Editing a minibinder against a Cellulosilyticum phosphohydrolase

The target is the metal-dependent phosphohydrolase HD subdomain from Cellulosilyticum.

Target sequence: MVYRIKQFVWAMVAKMSIEEKEFVNHYLSEKEKELFYKLRVYEQKHSLRVANALKKRAGKDQQVEYIRLGLLHDIGKSEYPLNPIEKSIIVVLDHLTKGKIQKMSHLKMVKCYYYHGNISYNLLSEAGDYNLLFLEAIKDHHSAKETSNSLLKALKECDDLS

Starting binder, 68 residues: SPEREAAKAKIRRLFREVMRRTAEARRLILDYLDGDPGVTEADVLRSLRLLKAALSEWVAEVVRFMNQ

A model of the two together, with the target as the first chain:
Amino acid sequence: MVYRIKQFVWAMVAKMSIEEKEFVNHYLSEKEKELFYKLRVYEQKHSLRVANALKKRAGKDQQVEYIRLGLLHDIGKSEYPLNPIEKSIIVVLDHLTKGKIQKMSHLKMVKCYYYHGNISYNLLSEAGDYNLLFLEAIKDHHSAKETSNSLLKALKECDDLS
Amino acid sequence: SPEREAAKAKIRRLFREVMRRTAEARRLILDYLDGDPGVTEADVLRSLRLLKAALSEWVAEVVRFMNQ
């Protein structure tokens, strides 16, 4: 209880350090940085945690791709940003309605929670040229479907743990 | 101290309100999706706004208590 409350409060007051910004700026293009920094700071911090988790799983030659996957996977949330309170409400109501709240996806808060992967896919497709498995991983990272895409498997696992 | 005990009591009261508002939002969402003519989309949106306000107030009180 107290630990989870402290985690929630820290998300609401989160800041990006100079070192964290330098890390992000190192791995992202100018256009990608524009998208990333439109996220709320707590979502920036979340994406950084996922990127670091993916980095640890990556082979030597995969680290850049895995880091970029973590940093970019949630940029669709910039279209419909949720604060931690709003996210918590949707998470709890998703559980308590057994997912039926998704049927109200015309509501901004619901749309962001369920469809930010599709929005991320569209934003990146417009911003540049990406590997199709990379884009698939970002689009589908909340899907329950099984996959042979290793980027998607790794992203799902690291995103769930963050 | 009496001030500290009053703050704890307020936090407990606010959490009970959060629980009540969560249950109400769940009920309205399910009833709306089931086609209950007595429940509108506006009712659901209002319940979500009230839940957001209740949770925000509870968080604010918890933050104040933790910073003392």

All structures and outcomes below were predicted by computer, and none was measured.

In the first step, the Y32R form of the binder was predicted to grip the target about as tightly as the starting design. Y32, on the binder's first helix, had rested against M104 in a target loop. Arginine only grazed that methionine, but binder L33 gained contact with it and binder E41 with target L107, which may have compensated. The starting design remained the current lead.

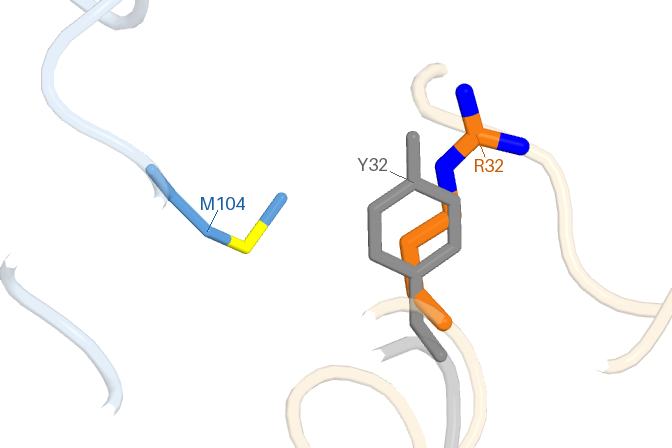
Y32R beside target M104, with the old side chain gray, the new one orange and target residues blue. Throughout, dashed lines are the polar contacts of just the one model drawn; the discussion ignores those that don't recur across predictions.

Next came L30A, L48W and K52E together, and predicted binding was greatly diminished. No reliable bound arrangement emerged. Binder L30 had lain against target T97 and K100, while on the second helix L48 had skimmed target I89, L93 and M109, and K52 had formed a salt bridge with target E86. Lost packing, an oversized tryptophan or repulsion from E86 could each have contributed.

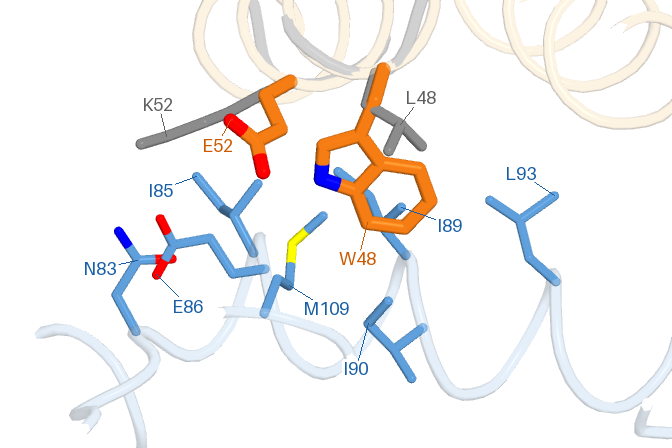
L48W and K52E overlaid on the earlier pose, with target N83, I85, E86, I89, I90, L93 and M109.

The binder carrying L30M roughly matched the current lead in predicted binding. Methionine, a flexible hydrophobic stand-in for leucine, kept the contacts with target T97 and K100. Elsewhere, binder V59 lost its packing against target M12. The edit was not kept.

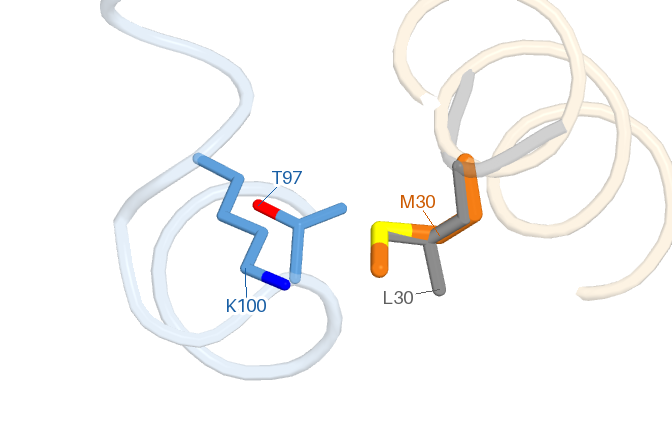
L30M with target T97 and K100.

L33K, L55R and V63I together: a much worse binder by prediction, with no dependable placement on the target. L33 had leaned on target K100 and K103, L55 on I85 and I89, and V63 on V9. Putting a lysine beside lysines and an arginine against isoleucines plausibly cost more than slightly enlarging a valine, but the effects could not be separated.

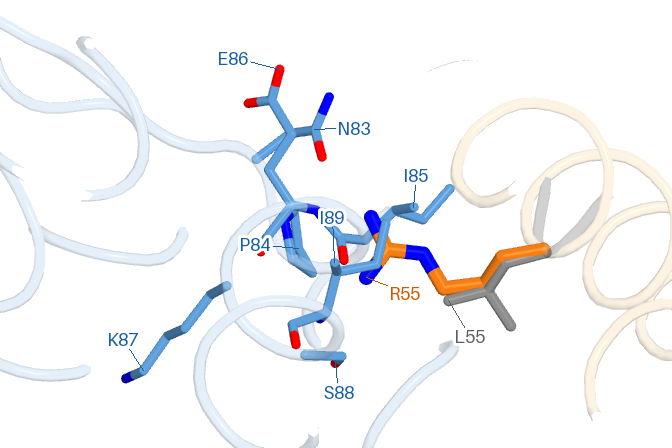
L55R overlaid on the earlier pose, with target residues N83 through I89.

Swapped into the current lead, R26K, Y32S and W58F severely impaired predicted binding, leaving the complex unresolved. Binder R26 had packed against target L96 and hydrogen-bonded to its backbone, which the shorter lysine might not manage. Serine and phenylalanine also offered less surface where Y32 had met target M104 and W58 had met target I5. Any of these losses could have mattered.

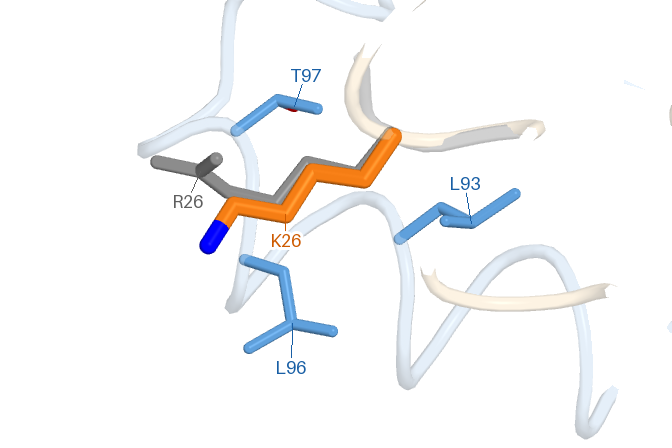
R26K overlaid on the earlier pose, with target L93, L96 and T97.

The form with A25V, K52Y and M66E was predicted to grip the target far more tightly. V25 met target L93 as alanine had, but with more hydrophobic surface. Y52 gave up the salt bridge to target E86, kept the packing against E86 and I89, and added contact with I85 and a hydrogen bond to N83. Tyrosine seems suited to this mixed patch, with a ring for the isoleucines and a polar tip for the asparagine. E66 only brushed target K6, where methionine had brushed I5 and K6, and binder V59 lost its packing against target M12. No edit could be credited alone, and all three went into the current lead.

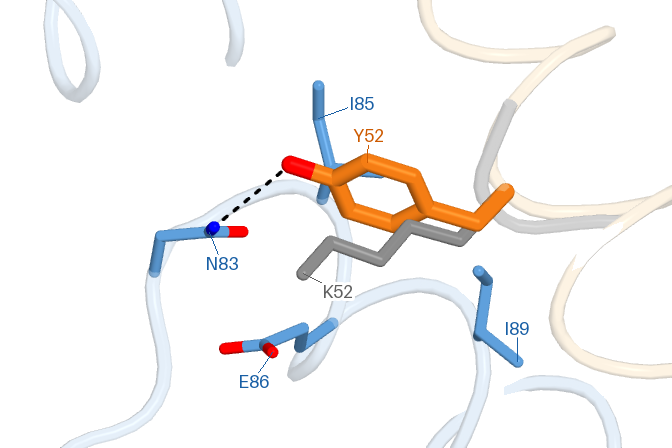
K52Y with target N83, I85, E86 and I89.

The next step combined R26W, Y32N and E41G, and computed binding fell sharply. No trustworthy complex was found. The edits removed the arginine that bonded to target L96, the ring against target M104, and a glutamate then only lightly touching target M104, H106 and L107. Glycine may also have weakened the binder's second helix.

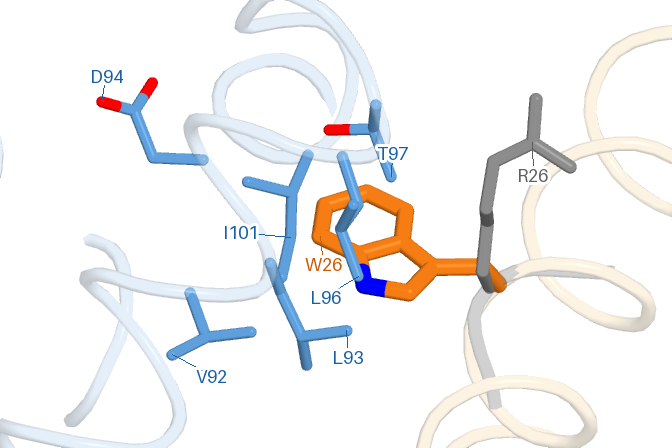
R26W overlaid on the earlier pose, with target V92, L93, D94, L96, T97 and I101.

The binder carrying S56F fell far short of the current lead in predicted binding and had no convincing docked position. S56, on the second helix, had only just reached target I85. A phenyl ring might seem a good partner for isoleucine, but there may have been too little room for one.

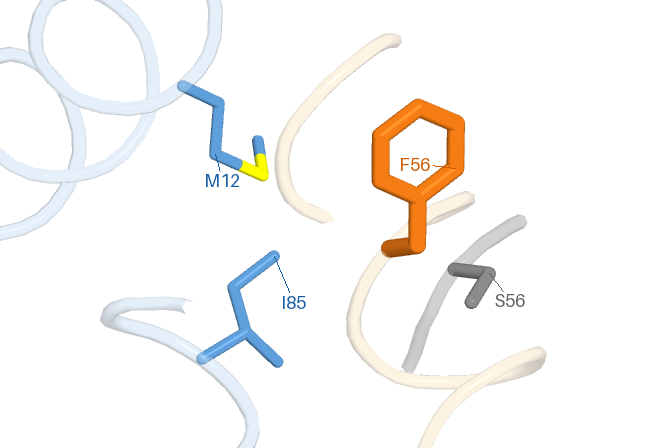
S56F with target M12 and I85.

V25F: a far weaker binder in the prediction, whose position on the target was uncertain. Binder V25 had sat against target L93, as alanine had before it. Since both small residues were accommodated, the likely problem was the bulk of the ring.

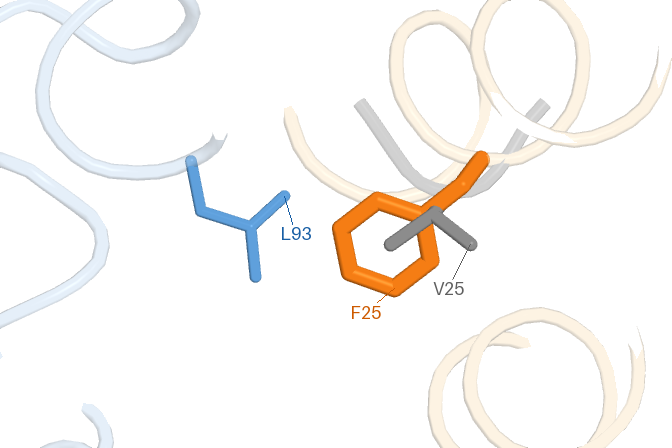
V25F with target L93.

Introduced into the current lead, Y32G badly hurt predicted binding, and no clear binding mode remained. Glycine removed the side chain that lay on target M104. Arginine had been tolerated in the starting design while hardly touching M104, so that loss may not be the whole story. Glycine's poor fit for a helix could also have counted.

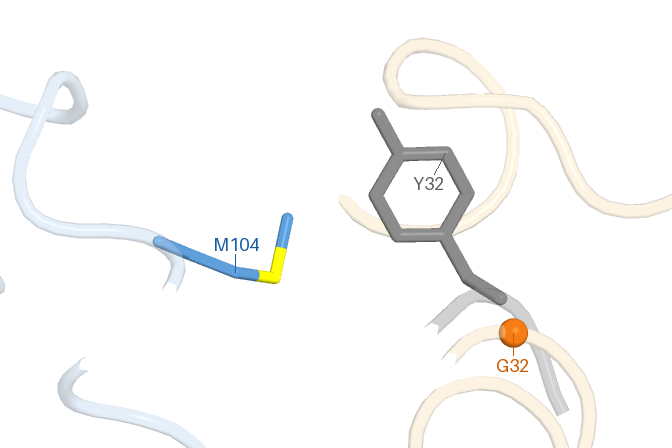
Y32G overlaid on the earlier pose, with target M104.

The Y32W form was expected to hold the target much less tightly, and it could not be placed with confidence. Tryptophan preserved an aromatic ring at the position facing target M104, so aromatic character alone was apparently not enough. Its broad, rigid shape may have fitted less easily than tyrosine or flexible arginine.

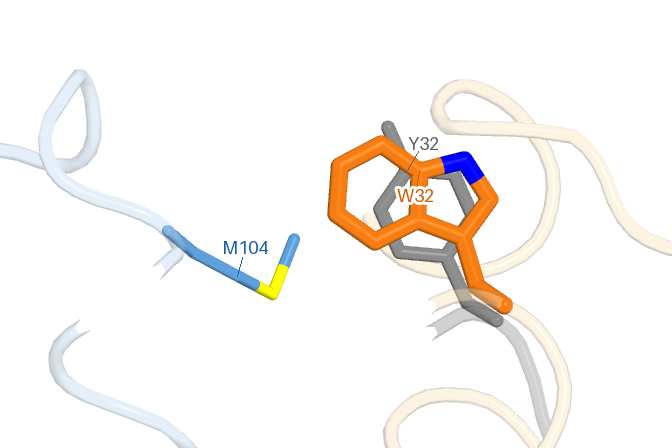
Y32W with target M104.

E66A was examined next, and modelled binding dropped steeply, without a settled complex. E66, near the binder's C-terminus, had made only glancing contact with target K6. Attraction between their charges may have helped, but the starting design had docked with uncharged methionine there. The contacts did not explain so large a loss.

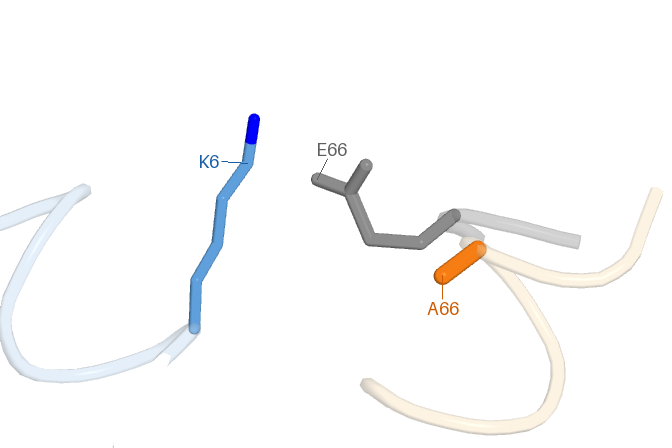
E66A with target K6.

A binder with L30D, Y52D and W58Y greatly underperformed the current lead in predicted binding, yielding no credible arrangement. D30 replaced the leucine against target T97 and K100, and Y58 shrank the ring against target I5. D52 removed the tyrosine spanning target N83, I85, E86 and I89 and put a negative charge near E86. That echoed the earlier K52E, though neither acid was tested alone.

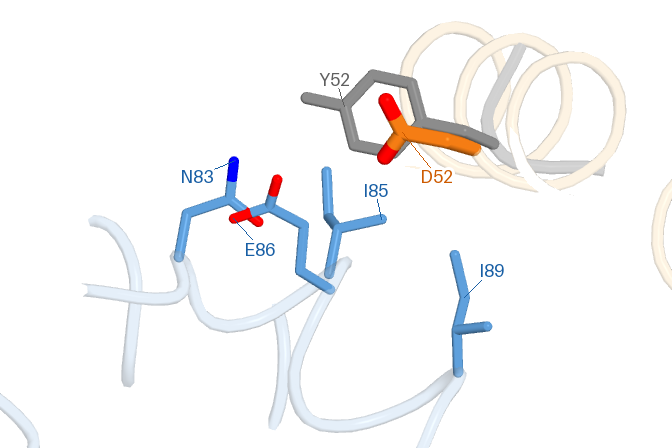
Y52D with target N83, I85, E86 and I89.

V25Y, V44D and W58S together: much poorer predicted binding, with no well-defined complex. Tyrosine brought a large ring toward target L93, as phenylalanine had. Aspartate placed a charge where V44 had packed against target M104, and serine stripped away the ring that met target I5. Each was a plausible cause.

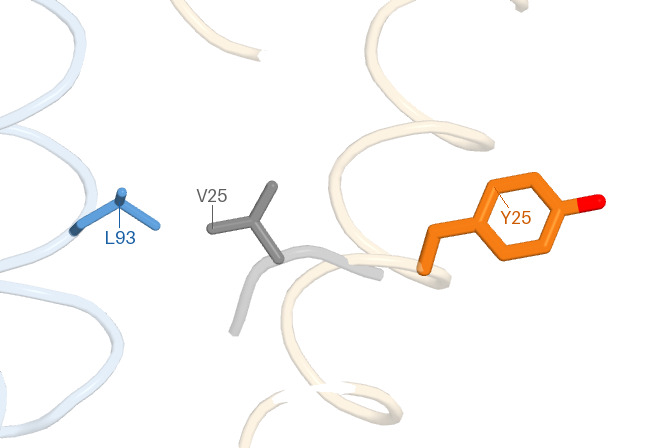
V25Y overlaid on the earlier pose, with target L93.

Swapped into the current lead, A60R boosted predicted binding. Neither alanine nor arginine at this position on the second helix made consistent contact with the target, so the contacts offered no explanation. An indirect effect on the binder's helix or charge was possible. The edit joined the current lead.

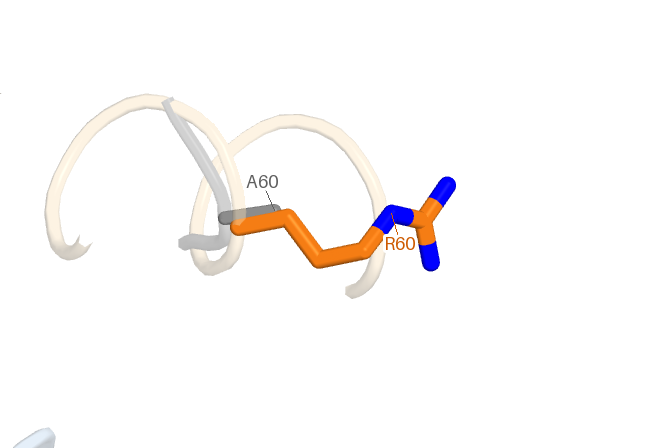
A60R, with no target residue near enough to draw.

The R26N form was predicted to grip the target far less tightly. Asparagine still packed against target L96, but the hydrogen bond to its backbone was gone, probably because the side chain was too short. This isolated edit suggested that reaching the backbone mattered, consistent with the combinations containing R26K and R26W. The edit was dropped.

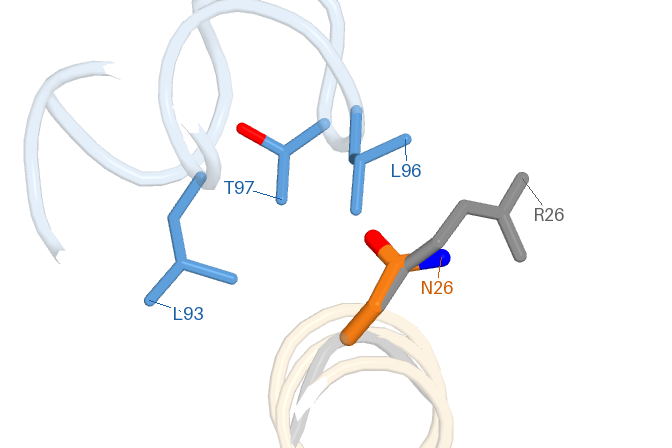
R26N with target L93, L96 and T97.

The best design overall carried A25V, K52Y, A60R and M66E. It had a confidently modelled interface and was predicted to bind far better than the start.

Final sequence: SPEREAAKAKIRRLFREVMRRTAEVRRLILDYLDGDPGVTEADVLRSLRLLYAALSEWVREVVRFENQ

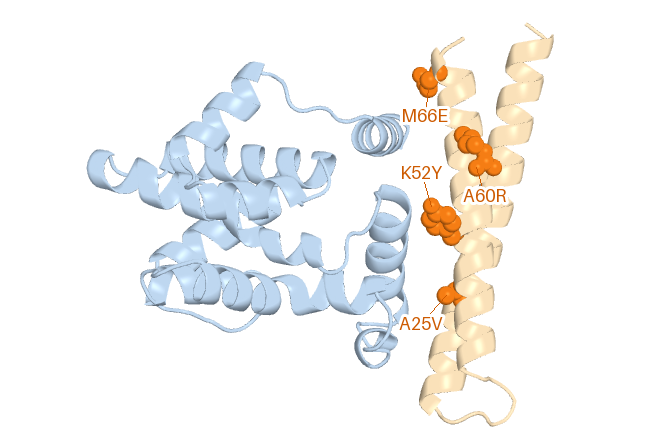
The whole final complex, with the target pale blue, the binder pale orange and side chains changed from the start as orange spheres.

For this target, the predictions favored a largely hydrophobic face with well-placed hydrogen bonds. On the binder's first helix, that meant a small residue at 25 against target L93, arginine at 26 reaching the L96 backbone, and leucine or methionine at 30 against T97 and K100. Binder I29, Y32 and L33 covered target I101, M104, K100 and K103.

On the second helix, the favored design used Y52 to bond to target N83 and pack across I85, E86 and I89, supported by binder L51 and L55. Binder E41 bonded to target H106, V44 met M104 and L48 met M109, while W58, V59 and V63 covered target I5, F8 and V9. Many of these were never varied alone. R60 and E66 were favored for reasons the contacts left unclear.

The clearest things to avoid, by prediction, were phenylalanine at 25 or 56, asparagine at 26, glycine or tryptophan at 32, and alanine at 66. Acids at 52, new charges at hydrophobic contacts and replacements for W58 also fared poorly, though only in combination with other edits.